User: The target is the acyl carrier protein from Iodobacter.

Target sequence: MSTNSRQESSIRALLAYCLGCDEQNISPEADLVNQLYADSLDLLDLAMALHDEFNIELTIDDMLKIKKVGDLYQVVQDKIGAETLSEQGAI

Starting binder: PELSEDEIIELAEEAYEEHLERRAAAAGGRRAARRARRRARRPSPRTRRLLERLYDEAFEKIRENADELDDDDVKFYLRIYFFLLEVLSA

Advisor: However plausible they look, all the structures and binding effects here are computed, not measured.

User: What do the binder replacements p.Lys75Thr and p.Arg79Glu do in the first trial?

Advisor: Predicted affinity is higher, and the pair becomes the parent sequence. On binder helix 4, Arg79 only grazes target Ser40 and Leu41, whereas Glu79 hydrogen-bonds to Ser40, a natural partner for a carboxylate. Position 75 makes no lasting contact either way, though neither replacement is tested alone.

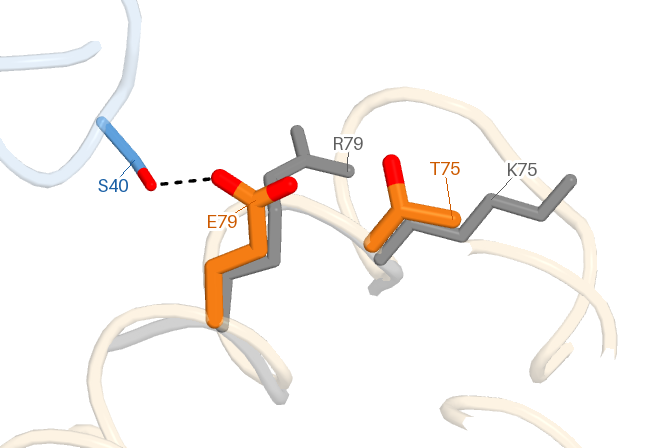
Binder p.Arg79Glu and p.Lys75Thr with target Ser40, showing old side chains in gray, new ones in orange and target residues in blue. Each close-up shows one of several predicted models, with close polar atoms joined by dashes; the text follows the consensus of the predictions, so the two can differ.

User: What about p.Leu50Lys with p.Glu79Lys?

Advisor: This is a far poorer predicted binder, and it is dropped. No reliable pose emerges. The pair puts positive charges where Leu50, on helix 3, rests against target His51 and Glu57, and where Glu79 bonds to target Ser40. Either could be responsible.

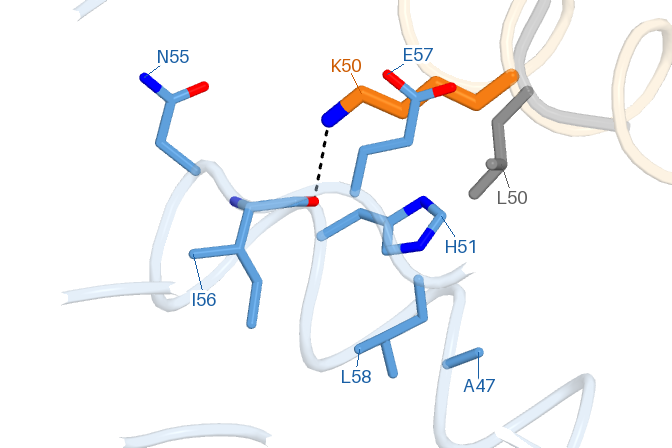
Binder p.Leu50Lys with target His51, Glu57 and Leu58.

User: And p.Ala26Arg with p.Leu50Tyr?

Advisor: The calculation favors them, and both join the parent sequence. Tyr50 keeps leucine's contacts, adds target Ala47 and Leu58, and hydrogen-bonds to the Leu58 backbone, so both ring and hydroxyl appear useful. On helix 1, Arg26 forms a salt bridge with target Asp39 that alanine cannot make. Both could contribute.

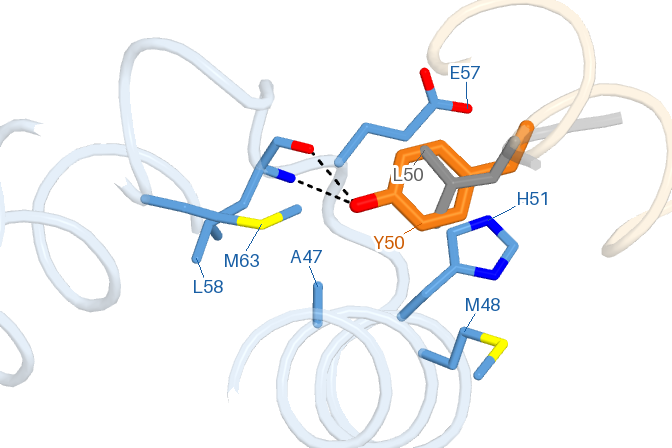
Binder p.Leu50Tyr with target Ala47, His51, Glu57 and Leu58.

User: How do p.Leu54Glu, p.Glu57Arg and p.Phe83Gly fare?

Advisor: Predicted affinity is about the same, so the parent sequence stays. Glu54 trades leucine's packing on target Ile60 and Met63 for a hydrogen bond to the Ile60 backbone. Arg57 loses glutamate's bonds to the target backbone at Ile60 and Asp61, and Gly83 nearly lets go of target Leu41 and Leu44. The contacts do not explain why this costs so little.

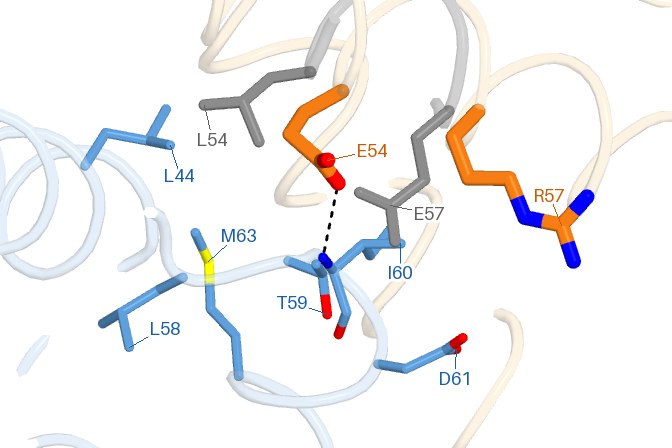
Binder p.Leu54Glu and p.Glu57Arg with target Thr59, Ile60, Asp61 and Met63.

User: What happens with p.Arg46Tyr and p.Phe76Ile?

Advisor: Predicted affinity is lower, and neither is kept. On helix 3, Tyr46 hydrogen-bonds to target His51 and Asn55 but, being neutral, loses arginine's salt bridge with Asp52. On helix 4, Ile76 misses target Leu43 and Met63, which phenylalanine reaches. Binder Tyr16 and His19 also lose contacts, so the cause is unclear.

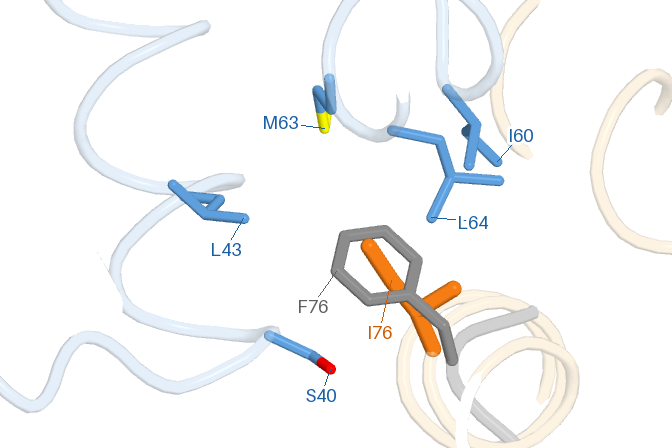
Binder p.Phe76Ile with target Ser40, Leu43, Ile60, Met63 and Leu64.

User: What of p.Arg46Lys, p.Tyr50Val and p.Leu54Met?

Advisor: The calculation disfavors them, leaving the parent sequence in place. Lys46 loses the links to target Asp52 and Asn55. Val50, short and without a hydroxyl, gives up target Ala47 and Leu58, including the backbone bond. Met54 touches target Leu44 instead of Thr59, Ile60 and Met63. Helix 3 plausibly loosens its hold.

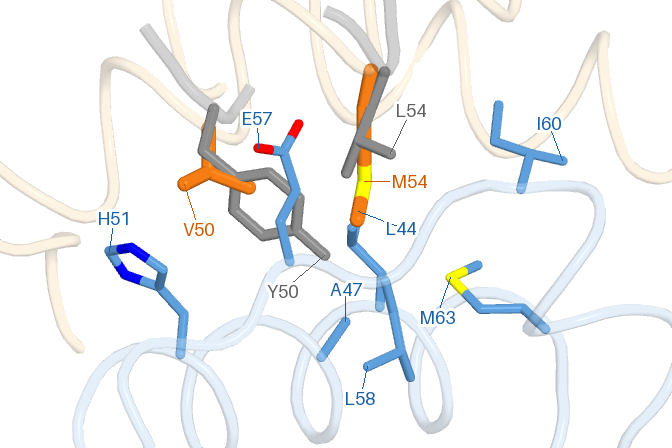
Binder p.Tyr50Val and p.Leu54Met with target Leu44, Ala47, Leu58 and Met63.

User: Suppose p.Glu57Arg is paired with p.Glu79Val?

Advisor: Together they are predicted to be harmless, but bring no gain and are not adopted. Arg57 swaps the backbone hydrogen bonds for a salt bridge with target Asp61. Val79 swaps the bond to target Ser40 for hydrophobic contact with Leu41. The new contacts may offset the lost ones.

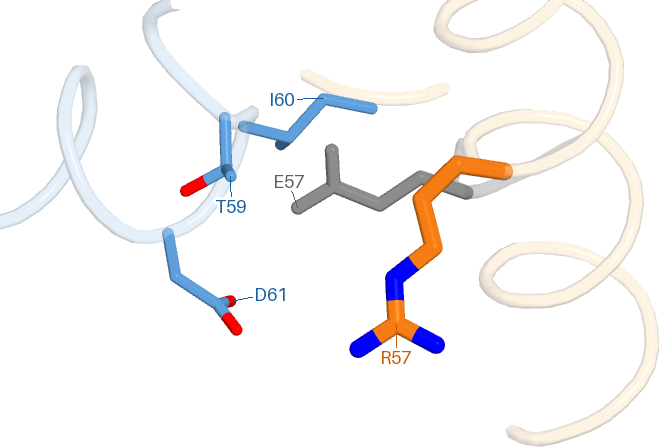
Binder p.Glu57Arg with target Thr59, Ile60 and Asp61.

User: And p.Arg35Lys with p.Leu51Tyr?

Advisor: By the model, this design is about as likely to bind, and the parent sequence stands. On helix 2, Lys35 loses arginine's salt bridges with target Asp42 and Asp45, only brushing Asp39. Tyr51 lies against target Met48 as leucine does. Gains elsewhere, such as binder Tyr50 reaching Met48, may compensate.

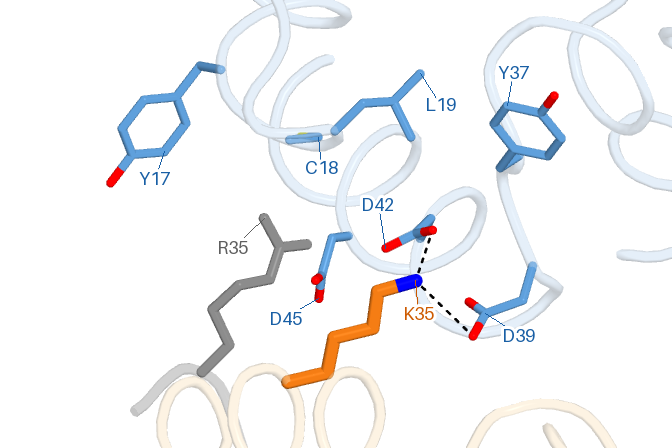
Binder p.Arg35Lys with target Asp39, Asp42 and Asp45.

User: What comes of p.Leu54Phe, p.Glu79His and p.Phe83Met?

Advisor: Predicted affinity is far lower, and all are discarded. The complex has no dependable pose, so the new contacts are unknown. A rigid ring may crowd the spot where Leu54 meets target Thr59, Ile60 and Met63. However, Glu79's bond to target Ser40 and Phe83's packing on Leu41 and Leu44 are also at stake.

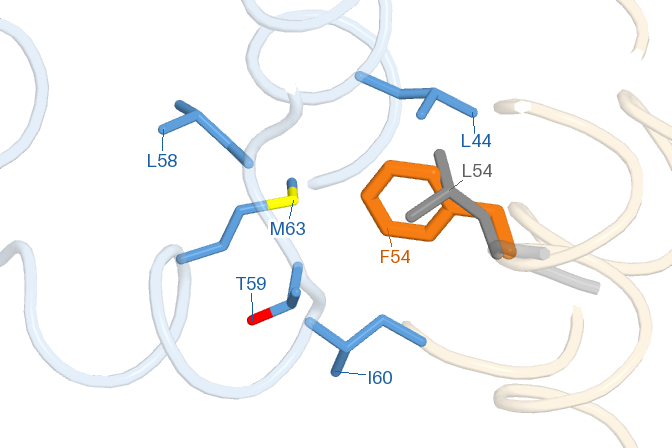
Binder p.Leu54Phe with target Thr59, Ile60 and Met63.

User: How about p.Arg23Lys, p.Arg46Lys and p.Thr47Met?

Advisor: This is a better predicted binder and the new parent sequence. On helix 3, Thr47 hardly reaches the target, while the longer, hydrophobic Met47 settles against its Met48 and His51. Binder Arg39 also gains contact with target Met48 and Ala49. Lys23 keeps a salt bridge with target Asp39 but not Asp42, and Lys46 keeps target His51 and Asn55 but not Asp52. The added packing plausibly outweighs the lost salt bridges.

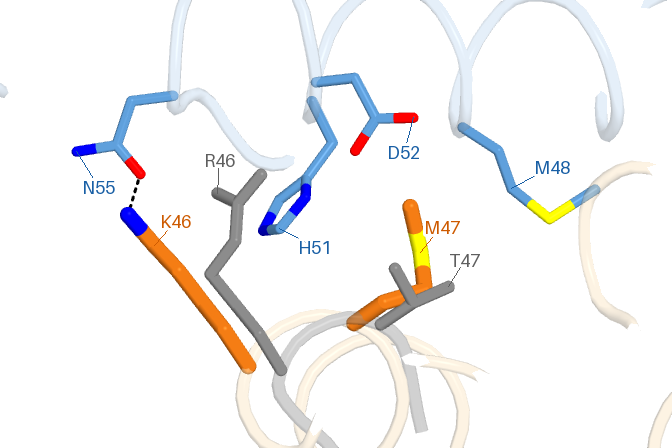
Binder p.Arg46Lys and p.Thr47Met with target Met48, His51, Asp52 and Asn55.

User: What does p.Phe76Ala do alone?

Advisor: It is predicted to be helpful and enters the parent sequence. Phe76 touches target Ser40, Leu43, Ile60, Met63 and Leu64, while Ala76 retains only Leu64. The credit belongs to this replacement, yet the contacts do not explain it. Perhaps a small side chain lets helix 4 sit more comfortably.

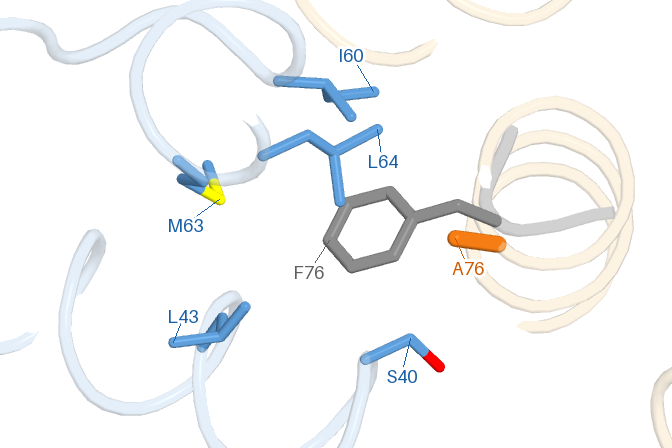
Binder p.Phe76Ala with target Ser40, Leu43, Ile60, Met63 and Leu64.

User: And p.Met47Tyr with p.Asp73Met?

Advisor: The calculation strongly disfavors the pair, which is set aside. Tyr47 meets target Asp52 instead of Met48 and His51, while Met73 touches target Leu64 as aspartate does. The pose shifts, and binder Arg35 and Ala36 lose contacts. A stiff ring may fit poorly where flexible methionine sits, though Met73 cannot be cleared.

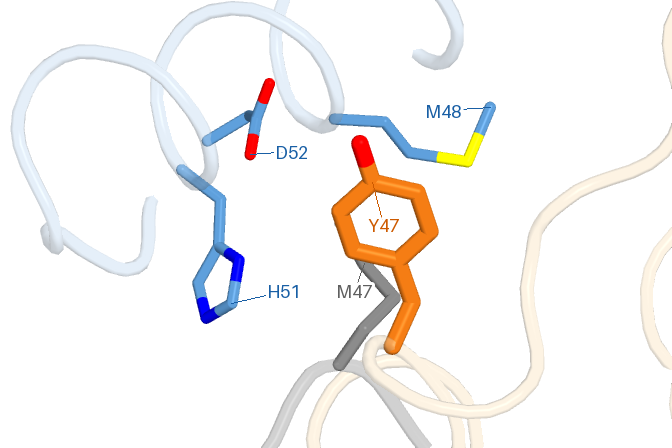
Binder p.Met47Tyr with target Met48, His51 and Asp52.

User: What follows from p.Arg39Met and p.Met47Leu?

Advisor: The design is less likely to bind, by the model, and is not kept. On helix 2, Met39 still touches target Met48 but loses Ala49 and arginine's salt bridge with Asp45. The shorter Leu47 keeps target Met48 but not His51. Both charge and reach may matter here.

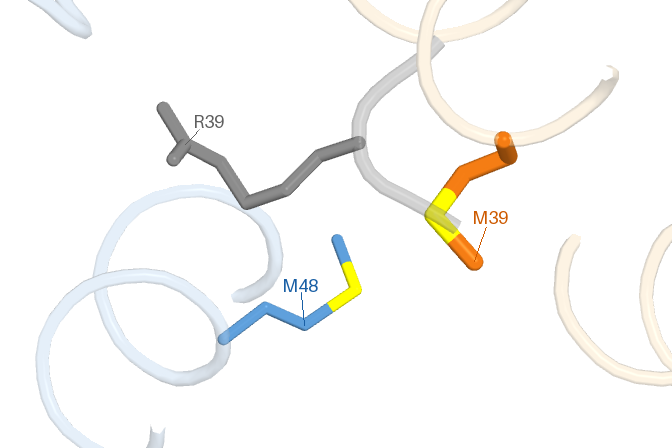
Binder p.Arg39Met with target Met48, the old binder being laid onto the new pose.

User: What about p.Leu20Arg and p.Arg37Ala?

Advisor: They are predicted to be harmful, so the parent sequence holds. Neither position, on helices 1 and 2 respectively, touches the target steadily before or after. Contacts offer no explanation, though the binder's own fold might be affected.

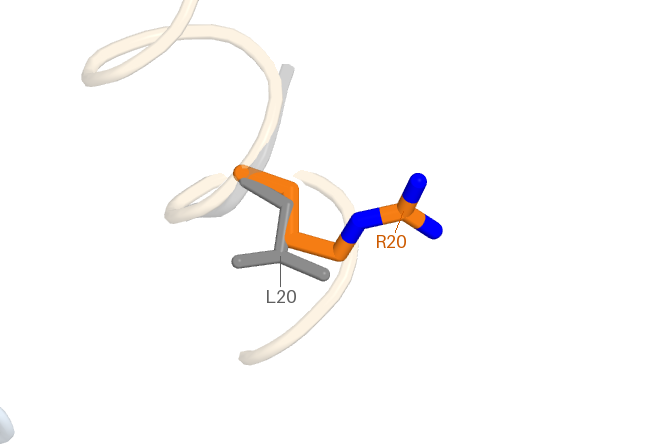
Binder p.Leu20Arg, with no target residue near enough to be drawn.

User: And p.Leu20Arg with p.Arg41Phe and p.Ala76Val?

Advisor: Predicted affinity falls, and the set is rejected. Arg20 again makes no lasting contact. Phe41, in a binder loop, newly reaches target Met48, and Val76 adds target Ser40, but binder Tyr16 and His19 lose contacts with target Leu41 and Asp39. The recurring Arg20 is a suspect, as is added bulk at position 76.

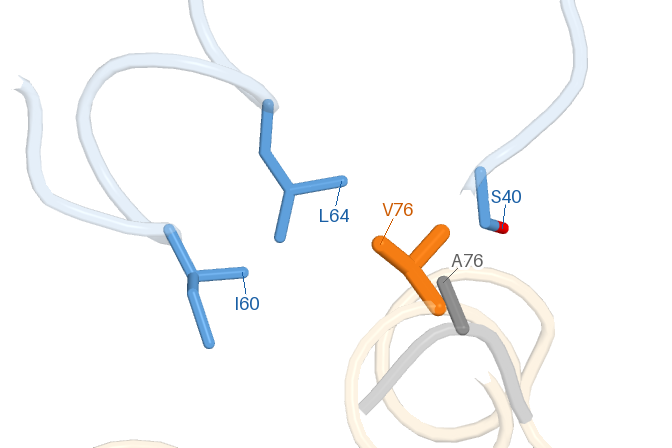
Binder p.Ala76Val with target Ser40, Ile60 and Leu64.

User: How do p.Ala58Leu, p.Ala76Gln and p.Glu79Phe fare?

Advisor: They give a much poorer predicted binder and are not carried forward. Leu58, on helix 3, gains firmer contact with target Ile60. Gln76 leaves target Leu64 and hydrogen-bonds to Ser40, while Phe79 lies against Ser40 without glutamate's bond. Binder Glu57 ends up near the like charge of target Asp61. The larger side chains may disturb the fit.

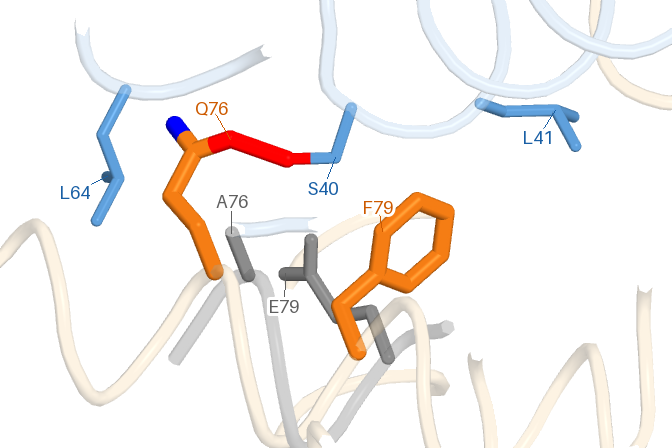
Binder p.Ala76Gln and p.Glu79Phe with target Ser40, Leu41 and Leu64.

User: Which design is best overall?

Advisor: The parent sequence reached with p.Phe76Ala is a far better predicted binder than the start, with a confidently modelled interface.

Final binder: PELSEDEIIELAEEAYEEHLERKAARAGGRRAARRARRRARRPSPKMRRYLERLYDEAFEKIRENADELDDDDVTAYLEIYFFLLEVLSA

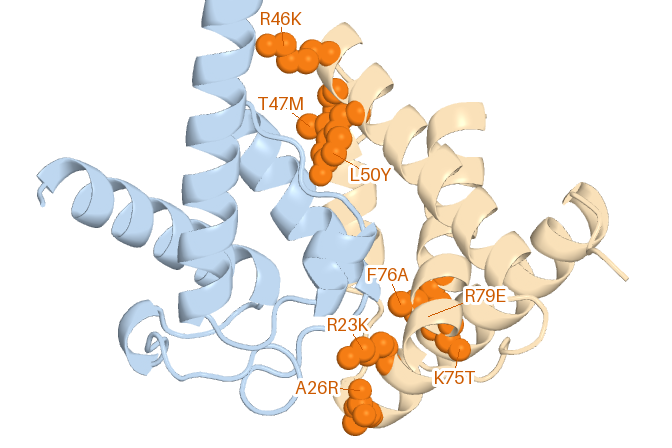
The final complex, with the target pale blue, the binder pale orange and side chains that differ from the start as orange spheres.

User: What does this target want from a binder?

Advisor: The predictions favor hydrophobic packing flanked by polar contacts. On binder helix 3, that means flexible Met47 against target Met48 and His51, Tyr50 bonding to the target's Leu58 backbone, and Leu54 against its Ile60 and Met63. On helix 4, they favor small Ala76 beside target Leu64, with Glu79 bonding to target Ser40. Positive side chains at binder positions 23, 35 and 39 complement target Asp39, Asp42 and Asp45, although not every salt bridge appears necessary.

Binder positions 57 and 83 seem more tolerant. The calculation disfavors designs with more bulk than alanine at 76, lysine or valine at 50, tyrosine at 47, phenylalanine at 54, lysine or a ring at 79, or arginine at 20. Only the preference for alanine over phenylalanine at 76 is isolated, so the rest remains inference from combined replacements.